# Mutating a nanobody against a Paenibacillaceae carrier domain

The target is a carrier domain-containing protein from Paenibacillaceae.

Target sequence: MERNQEALKRRLVELAFEIAGEGELGEDQDYEVYLTSPLPELGVDSLTALELAVHLEREFGTRLEEQELTQIRTLEDIVRFVEAKGD

Starting nanobody, numbered sequentially along the chain: QVQLVESGGGLVQAGGSLRLSCAASGYTFSLPAMGWFRQAPGKEREGVAAMAWSEELTLYADSVKGRFTISRDKGKNTVYLQMDSLKPEDTATYYCAARSTDRGGKRQYHWGQGTQVTVSS

Predicted complex (target, then binder):
């Protein structure tokens, strides 16, 4: 079963706002800007990063290891790891 | 309403060990993640160690990996930080932090008051 990369990107941005609670997601869903933003600018710290990783595993079946979590700077980096693990 | 009570800080010589505890109390539906942050004078607060509810997912700062171990008591909302092979660079105020979800589904940060850890050379 293939994953829809655009759906993954959109969901990651939605999850980041739900979990970190910073700012509002734009109505036009300009998620590309948020995908490339440094995670601290989205309000993601070590606790919220763990929460995001937990939700990612539950929704997409992708487990991120500690080593991978320490390499992540943006949500786009997460997409890269998910793609590398899925297909 | 959630309160975090830290204990275990103090003065220790380099190479020594300390164990920090953080007990969470108050009304919560869940605590999806708990962890430790630290801040030394003149520096930004940084994450030290954190764990998700599943305990299968932990995260450590590179500077403490292999020396610090985070753990949790599932029977209590308590998280521990075992700190071994302490270095003077570990000197900081250590803060326990937790995330909770209220009845409306909103996630909230909760912070302890901080406990001082001082490692002498």
């Amino acid at each position: 079963m293939e994953r829809n990369q655009e759906a993954l990107k959109r969901r990651l941005v939605e999850l980041a706002f739900e979990i970190a609670g910073e700012g509002e997601l734009g109505e036009d869903q300009d998620y590309e800007v948020y995908l490339t933003s440094p995670l601290p600018e989205l309000g993601v710290d070590s606790l919220t990063a763990l929460e995001l990783a937990v939700h990612l595993e539950r929704e997409f079946g992708t487990r991120l290891e500690e080593q991978e979590l320490t390499q992540i700077r943006t949500l786009e980096d997460i997409v890269r790891f998910v793609e590398a693990k899925g297909d | 309403q959630v309160q975090l009570v830290e204990s275990g800080g103090g003065l220790v010589q380099a190479g020594g060990s300390l164990r920090l505890s953080c007990a969470a109390s108050g009304y919560t539906f869940s605590l999806p993640a708990m962890g430790w942050f630290r801040q030394a004078p003149g520096k930004e607060r940084e994450g030290v160690a954190a764990m998700a509810w599943s305990e299968e997912l932990t995260l450590y700062a590179d500077s403490v990996k292999g020396r610090f171990t985070i753990s949790r008591d599932k029977g209590k909302n308590t998280v521990y930080l075992q700190m071994d092979s302490l270095k003077p660079e570990d000197t900081a105020t250590y803060y326990c932090a937790a995330r909770s979800t209220d009845r409306g589904g909103k996630r909230q940060y909760h912070w302890g008051q901080g406990t001082q850890v001082t490692v002498s050379s």

All structures here are modelled, and every effect on binding is a prediction rather than a measurement.

## 1. Y109L

Next to the baseline, which is the starting nanobody, the Y109L variant is predicted to bind worse. In CDR3, Y109 packs against target D45 and hydrogen-bonds to it. Leucine has neither the ring nor the hydroxyl, and the variant cannot be docked with confidence.

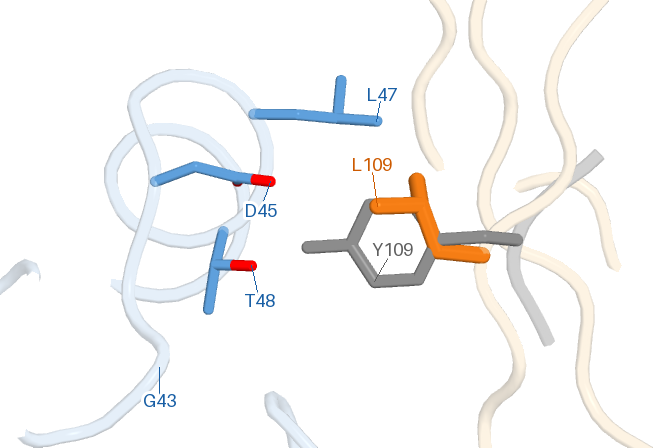
Y109L near target D45, L47 and T48, with the old side chain gray, the new one orange and target residues blue. Here and below, any dashes link polar atoms that lie close in one sampled model; the text follows the consensus of the predictions, so the two can differ.

## 2. E56D

The binder bearing E56D is predicted to engage the target more tightly than the baseline does. The shorter CDR2 side chain gives up its salt bridge with target R63 and finds no lasting partner. Binder L57 gains packing against target E65, while binder E55 comes near the like-charged target E57. These contacts do not clearly explain the gain. E56D enters the baseline.

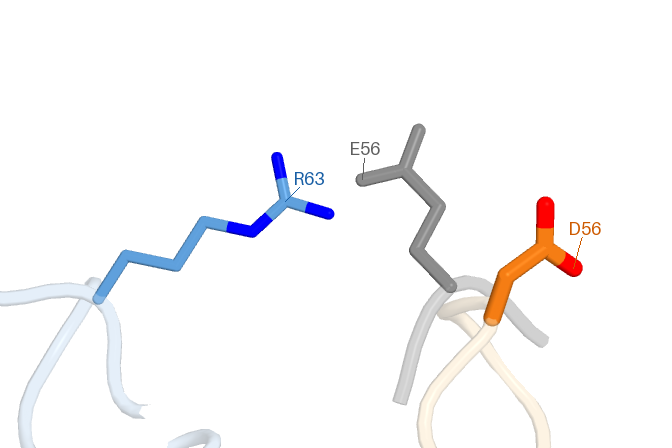
E56D with target R63.

## 3. R107N

R107N leaves the predicted stability of the complex about unchanged. In CDR3, R107 packs against target I19, forms a salt bridge with E51 and hydrogen-bonds to H55. Asparagine keeps only E51, through packing and a hydrogen bond, so a neutral polar group seems able to stand in for the charge. The baseline keeps R107.

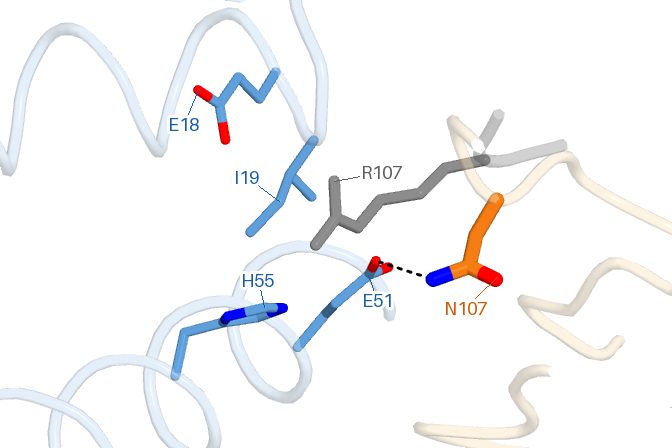
R107N among target E18, I19, E51 and H55.

## 4. Y109G

Compared with the baseline, Y109G binds worse in the model. Glycine removes the side chain that hydrogen-bonds to target D45 and lies against D45 and L47. No reliable binding arrangement emerges, and the mutation is dropped.

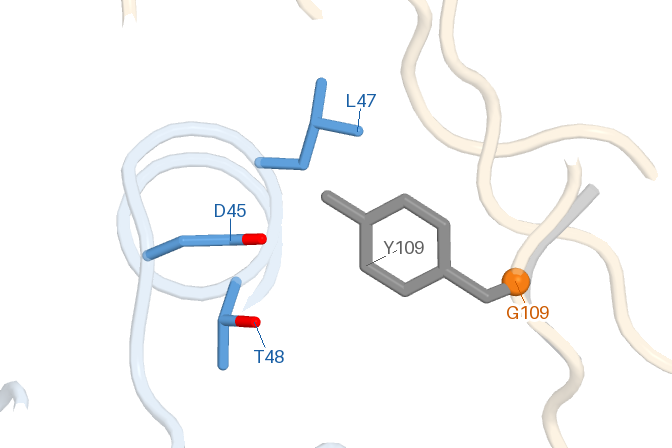
Y109G beside target D45, L47 and T48.

## 5. Y109M

The Y109M binder is expected to hold the target far less tightly than the baseline does. Its placement is too uncertain to yield contacts. Methionine offers hydrophobic bulk, but like leucine and glycine it lacks a flat ring and a side-chain donor for target D45, which may be the shared problem. Y109 stays.

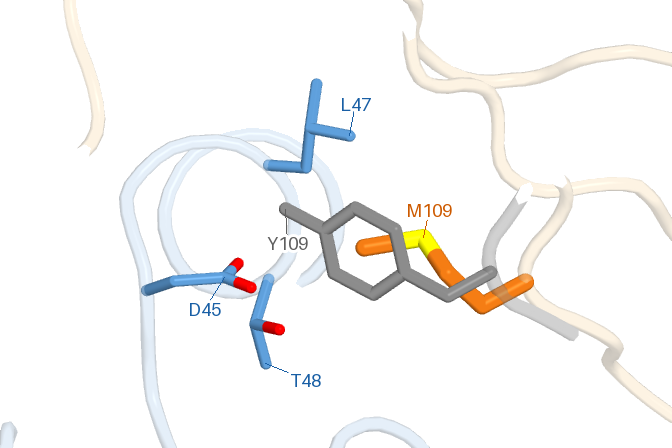
Y109M beside target D45, L47 and T48.

## 6. T58S and R107V

Together, T58S and R107V destabilize the modelled complex. Serine preserves the hydrogen bond from CDR2 to target E66. Valine loses arginine's polar links to target E51 and H55 and only grazes I19. Packing also shifts elsewhere, with binder R99 gaining target I19 and binder Y109 losing L47. The missing polar links are a plausible cause, but neither mutation is isolated. Both are dropped.

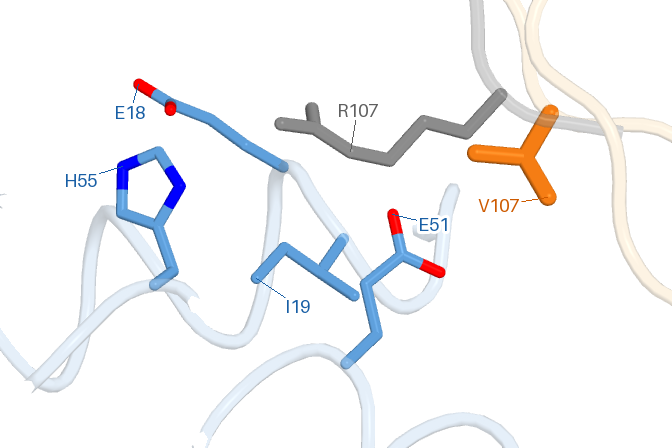
R107V among target E18, I19, E51 and H55.

## 7. T58A

Relative to the baseline, T58A is predicted to bind worse. Alanine has no hydroxyl to donate to target E66 and hardly reaches it, which probably accounts for the loss. Farther away, binder R107 trades its hydrogen bond with target H55 for one to the E18 backbone, and binder R99 stops packing against E51. T58 stays.

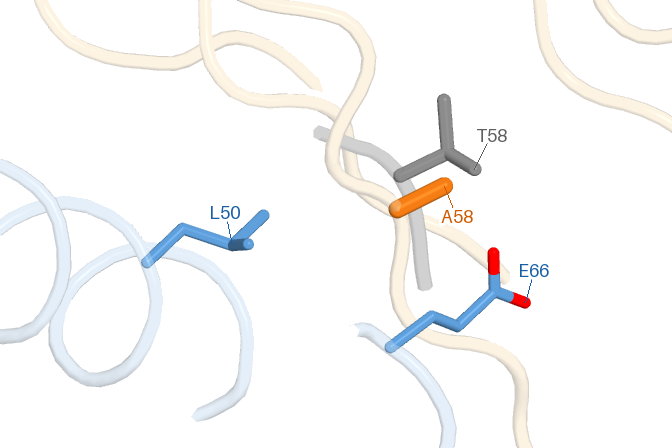
T58A near target L50 and E66.

## 8. P32L

With P32L, the binder is predicted to engage the target far more tightly than the baseline does. Both proline and leucine at this CDR1 position pack against target E51, and the only new contact is between binder Y60 and target E66. Leucine may cover the glutamate's aliphatic stem better or let the loop relax, though the contacts alone do not explain so large a gain. P32L is carried forward.

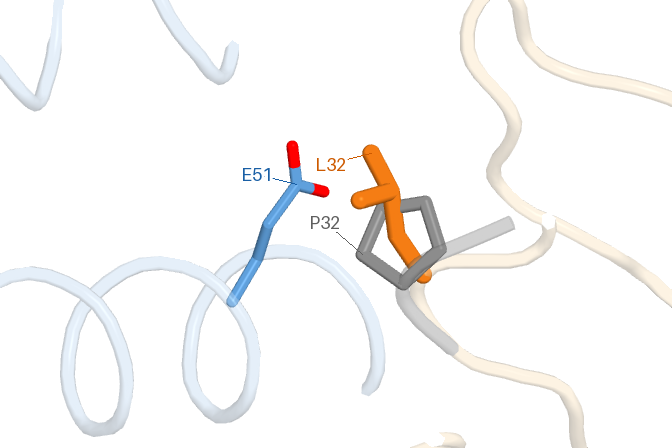
P32L with target E51.

## 9. A98W

A98W strongly destabilizes the predicted complex. At the base of CDR3, alanine just brushes target L47, and tryptophan does no more. The contacts offer no explanation, but the large ring may disturb how the loop sits. The baseline keeps A98.

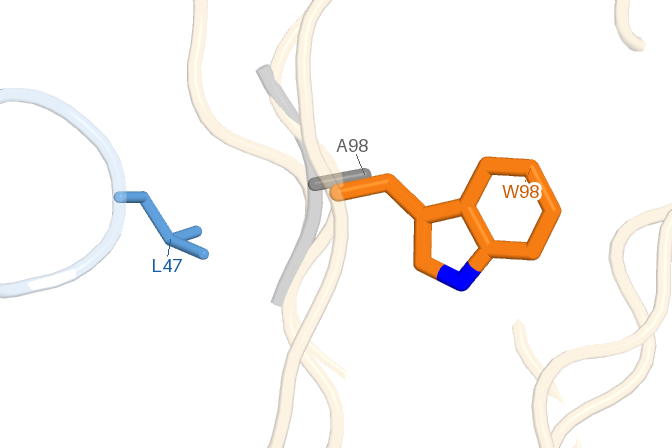
A98W near target L47.

## 10. Q108E

Next to the baseline, Q108E is computed to bind about equally well. Neither glutamine nor glutamate at this CDR3 position stays in contact with the target, so the added charge seems to matter little. The baseline is unchanged.

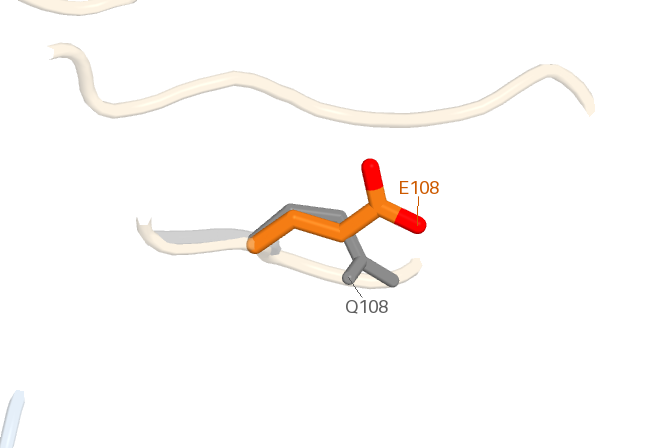
Q108E, with no target residue close enough to draw.

## 11. L59F and R107K

The binder carrying L59F and R107K grips the target less tightly than the baseline in the model. In CDR2, L59 packs against target S46, L50, L69 and T70, whereas phenylalanine loses the leucines. R107 now forms salt bridges with target E18 and E51, and lysine keeps neither despite its charge. New backbone hydrogen bonds, from binder D56 to target R63 and binder Y60 to target T70, apparently do not compensate. Either mutation could be responsible, and both are dropped.

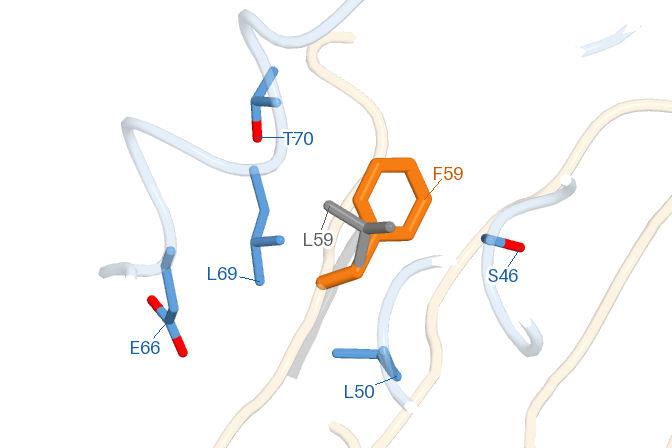
L59F among target S46, L50, E66, L69 and T70.

## 12. R107W

R107W is predicted to destabilize the complex greatly. Tryptophan lies against target E18 and H55 but loses the E18 and E51 salt bridges and the I19 packing, while binder E55 gains a salt bridge with target R63. Since asparagine was tolerated on an earlier baseline, losing all polar contact with target E51, or adding rigid bulk, is a likelier cause than losing charge. R107 stays.

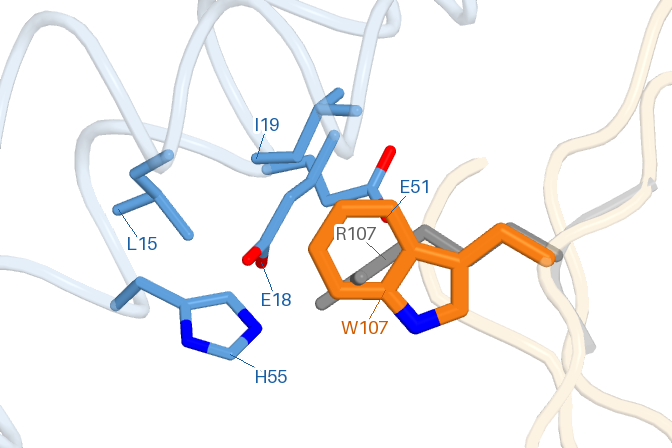
R107W among target E18, I19, E51 and H55.

## 13. L31I and T101I

Against the baseline, the variant with L31I and T101I shows about the same predicted binding. Neither position, in CDR1 and CDR3 respectively, holds a contact with the target before or after. Binder Y60 loses its packing against target E66 at no evident cost. Neither mutation is kept.

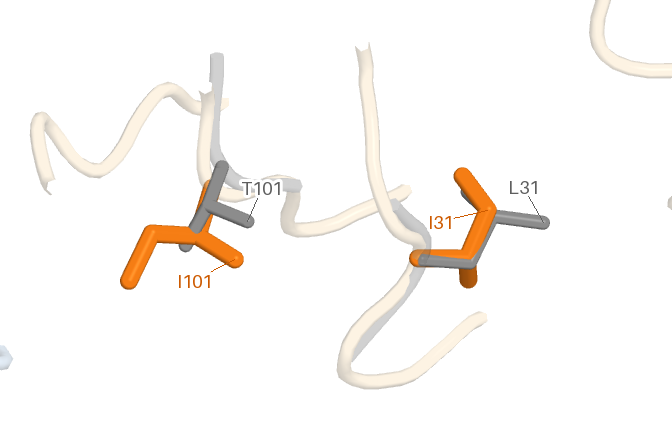
L31I and T101I, with no target residue in drawing range.

## 14. A97G

The A97G binder is expected to engage the target about as tightly as the baseline does. Alanine and glycine alike only skim target L47 from the start of CDR3, so the methyl group seems to add little. Binder L59 loses contact with target L50 without apparent penalty. A97 stays.

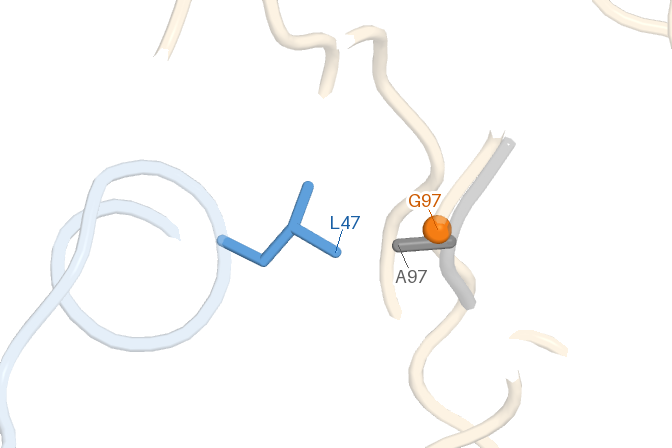
A97G near target L47.

## 15. L32G and Y109H

L32G with Y109H sharply destabilizes the modelled complex. Histidine, an aromatic donor like tyrosine, retains the hydrogen bond to target D45 and the packing against D45 and L47. Glycine nearly loses touch with target E51. Elsewhere, binder A33 gains target L47, while binder A50 and R99 lose target S46 and T48, respectively. The earlier gain from P32L makes L32G the suspect, but histidine is not tested alone. Both are dropped.

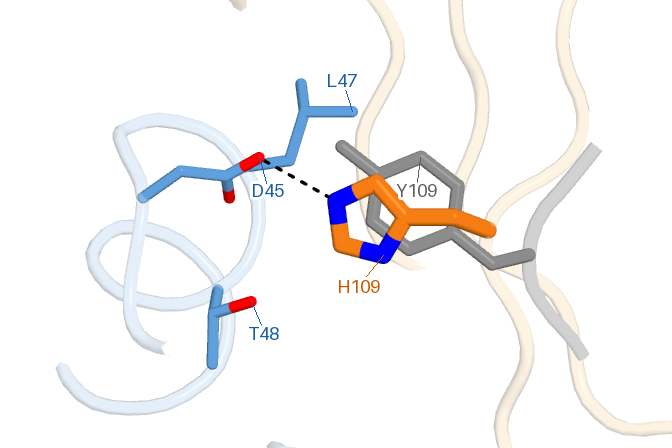
Y109H beside target D45, L47 and T48.

## 16. L57K and L59N

Compared with the baseline, the variant with L57K and L59N is predicted to bind worse. Both CDR2 leucines pack against target L50 and L69. Their replacements keep L50 and hydrogen-bond to the target backbone, lysine at L64 and asparagine at S46, but both lose L69. Lysine also sits near the positive target R63, and binder T58 loses its bond to target E66. Polar groups seem a poor trade on this hydrophobic patch, though the two effects cannot be separated. The leucines stay.

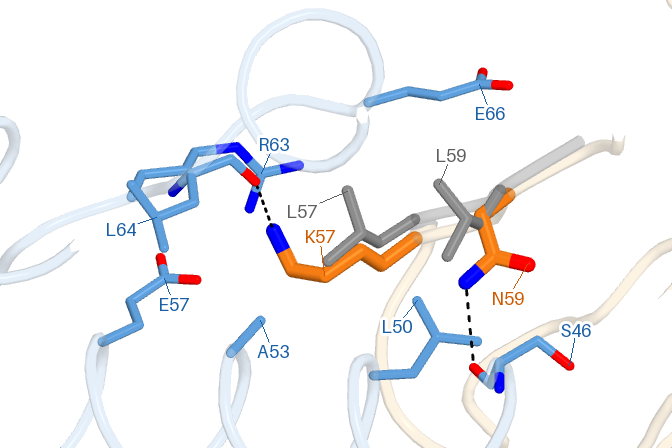
L57K and L59N near target S46, L50, R63, L64 and E66.

## 17. E55R and Q108E

The binder bearing E55R and Q108E is predicted to engage the target more tightly than the baseline does. In CDR2, E55 packs against target V54 but lies near the like-charged E57. Arginine forms salt bridges with target E57 and E65, hydrogen-bonds to the L64 backbone and packs against R63 despite their shared charge. Binder L57 also takes over from Y60 in packing against target E66. Binder E108 still has no steady partner, and Q108E alone was neutral, so the charge reversal at 55 probably supplies the gain. Both mutations are kept.

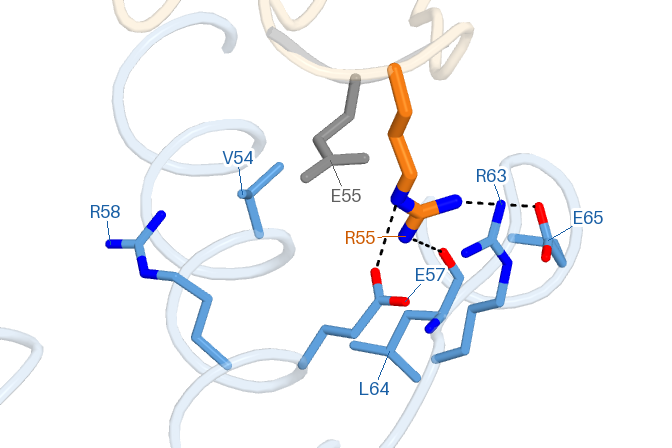
E55R among target V54, E57, R63, L64 and E65.

## What this target wants from a binder

The best design carries P32L, E55R, E56D and Q108E. It has a confidently modelled interface and is predicted to bind far better than the starting nanobody.

Final sequence: QVQLVESGGGLVQAGGSLRLSCAASGYTFSLLAMGWFRQAPGKEREGVAAMAWSRDLTLYADSVKGRFTISRDKGKNTVYLQMDSLKPEDTATYYCAARSTDRGGKREYHWGQGTQVTVSS

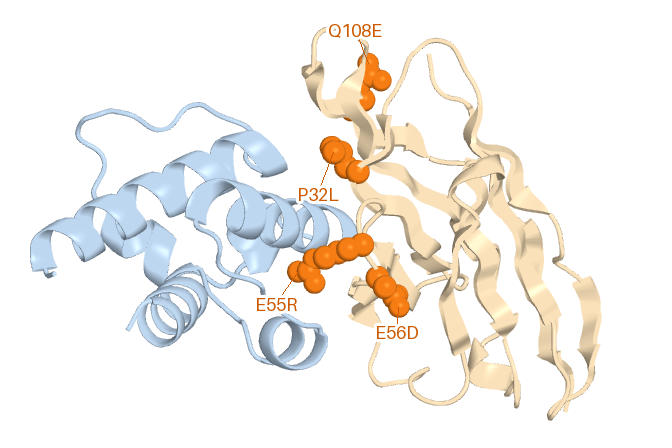
The final complex, with the target pale blue, the binder pale orange and side chains that differ from the start as orange spheres.

The predictions favor a hydrophobic center bordered by partners for the target's acidic residues. Binder L57 and L59 cover target L50 and L69, while binder A33, F37, R99 and Y109 gather around target L47. Leucine at binder position 32, against target E51, gives the largest predicted gain.

Around that center, the models favor arginine at binder position 55 for target E57 and E65, a hydroxyl at 58 for E66, and tyrosine at 109 for D45. Binder R99, never varied, and R107 both pair with target E51, and R107 also reaches E18, although asparagine was tolerated there. Aspartate is preferred over glutamate at binder position 56, even without a salt bridge.

The predictions argue against leucine, methionine or glycine at binder position 109, tryptophan at 98 or 107, and alanine at 58. Glycine at 32, valine or lysine at 107, phenylalanine at 59 and polar residues at 57 and 59 also look unfavorable, but appear only in paired mutations. The changes tried at 31, 97, 101 and 108, which have little or no target contact, make little predicted difference.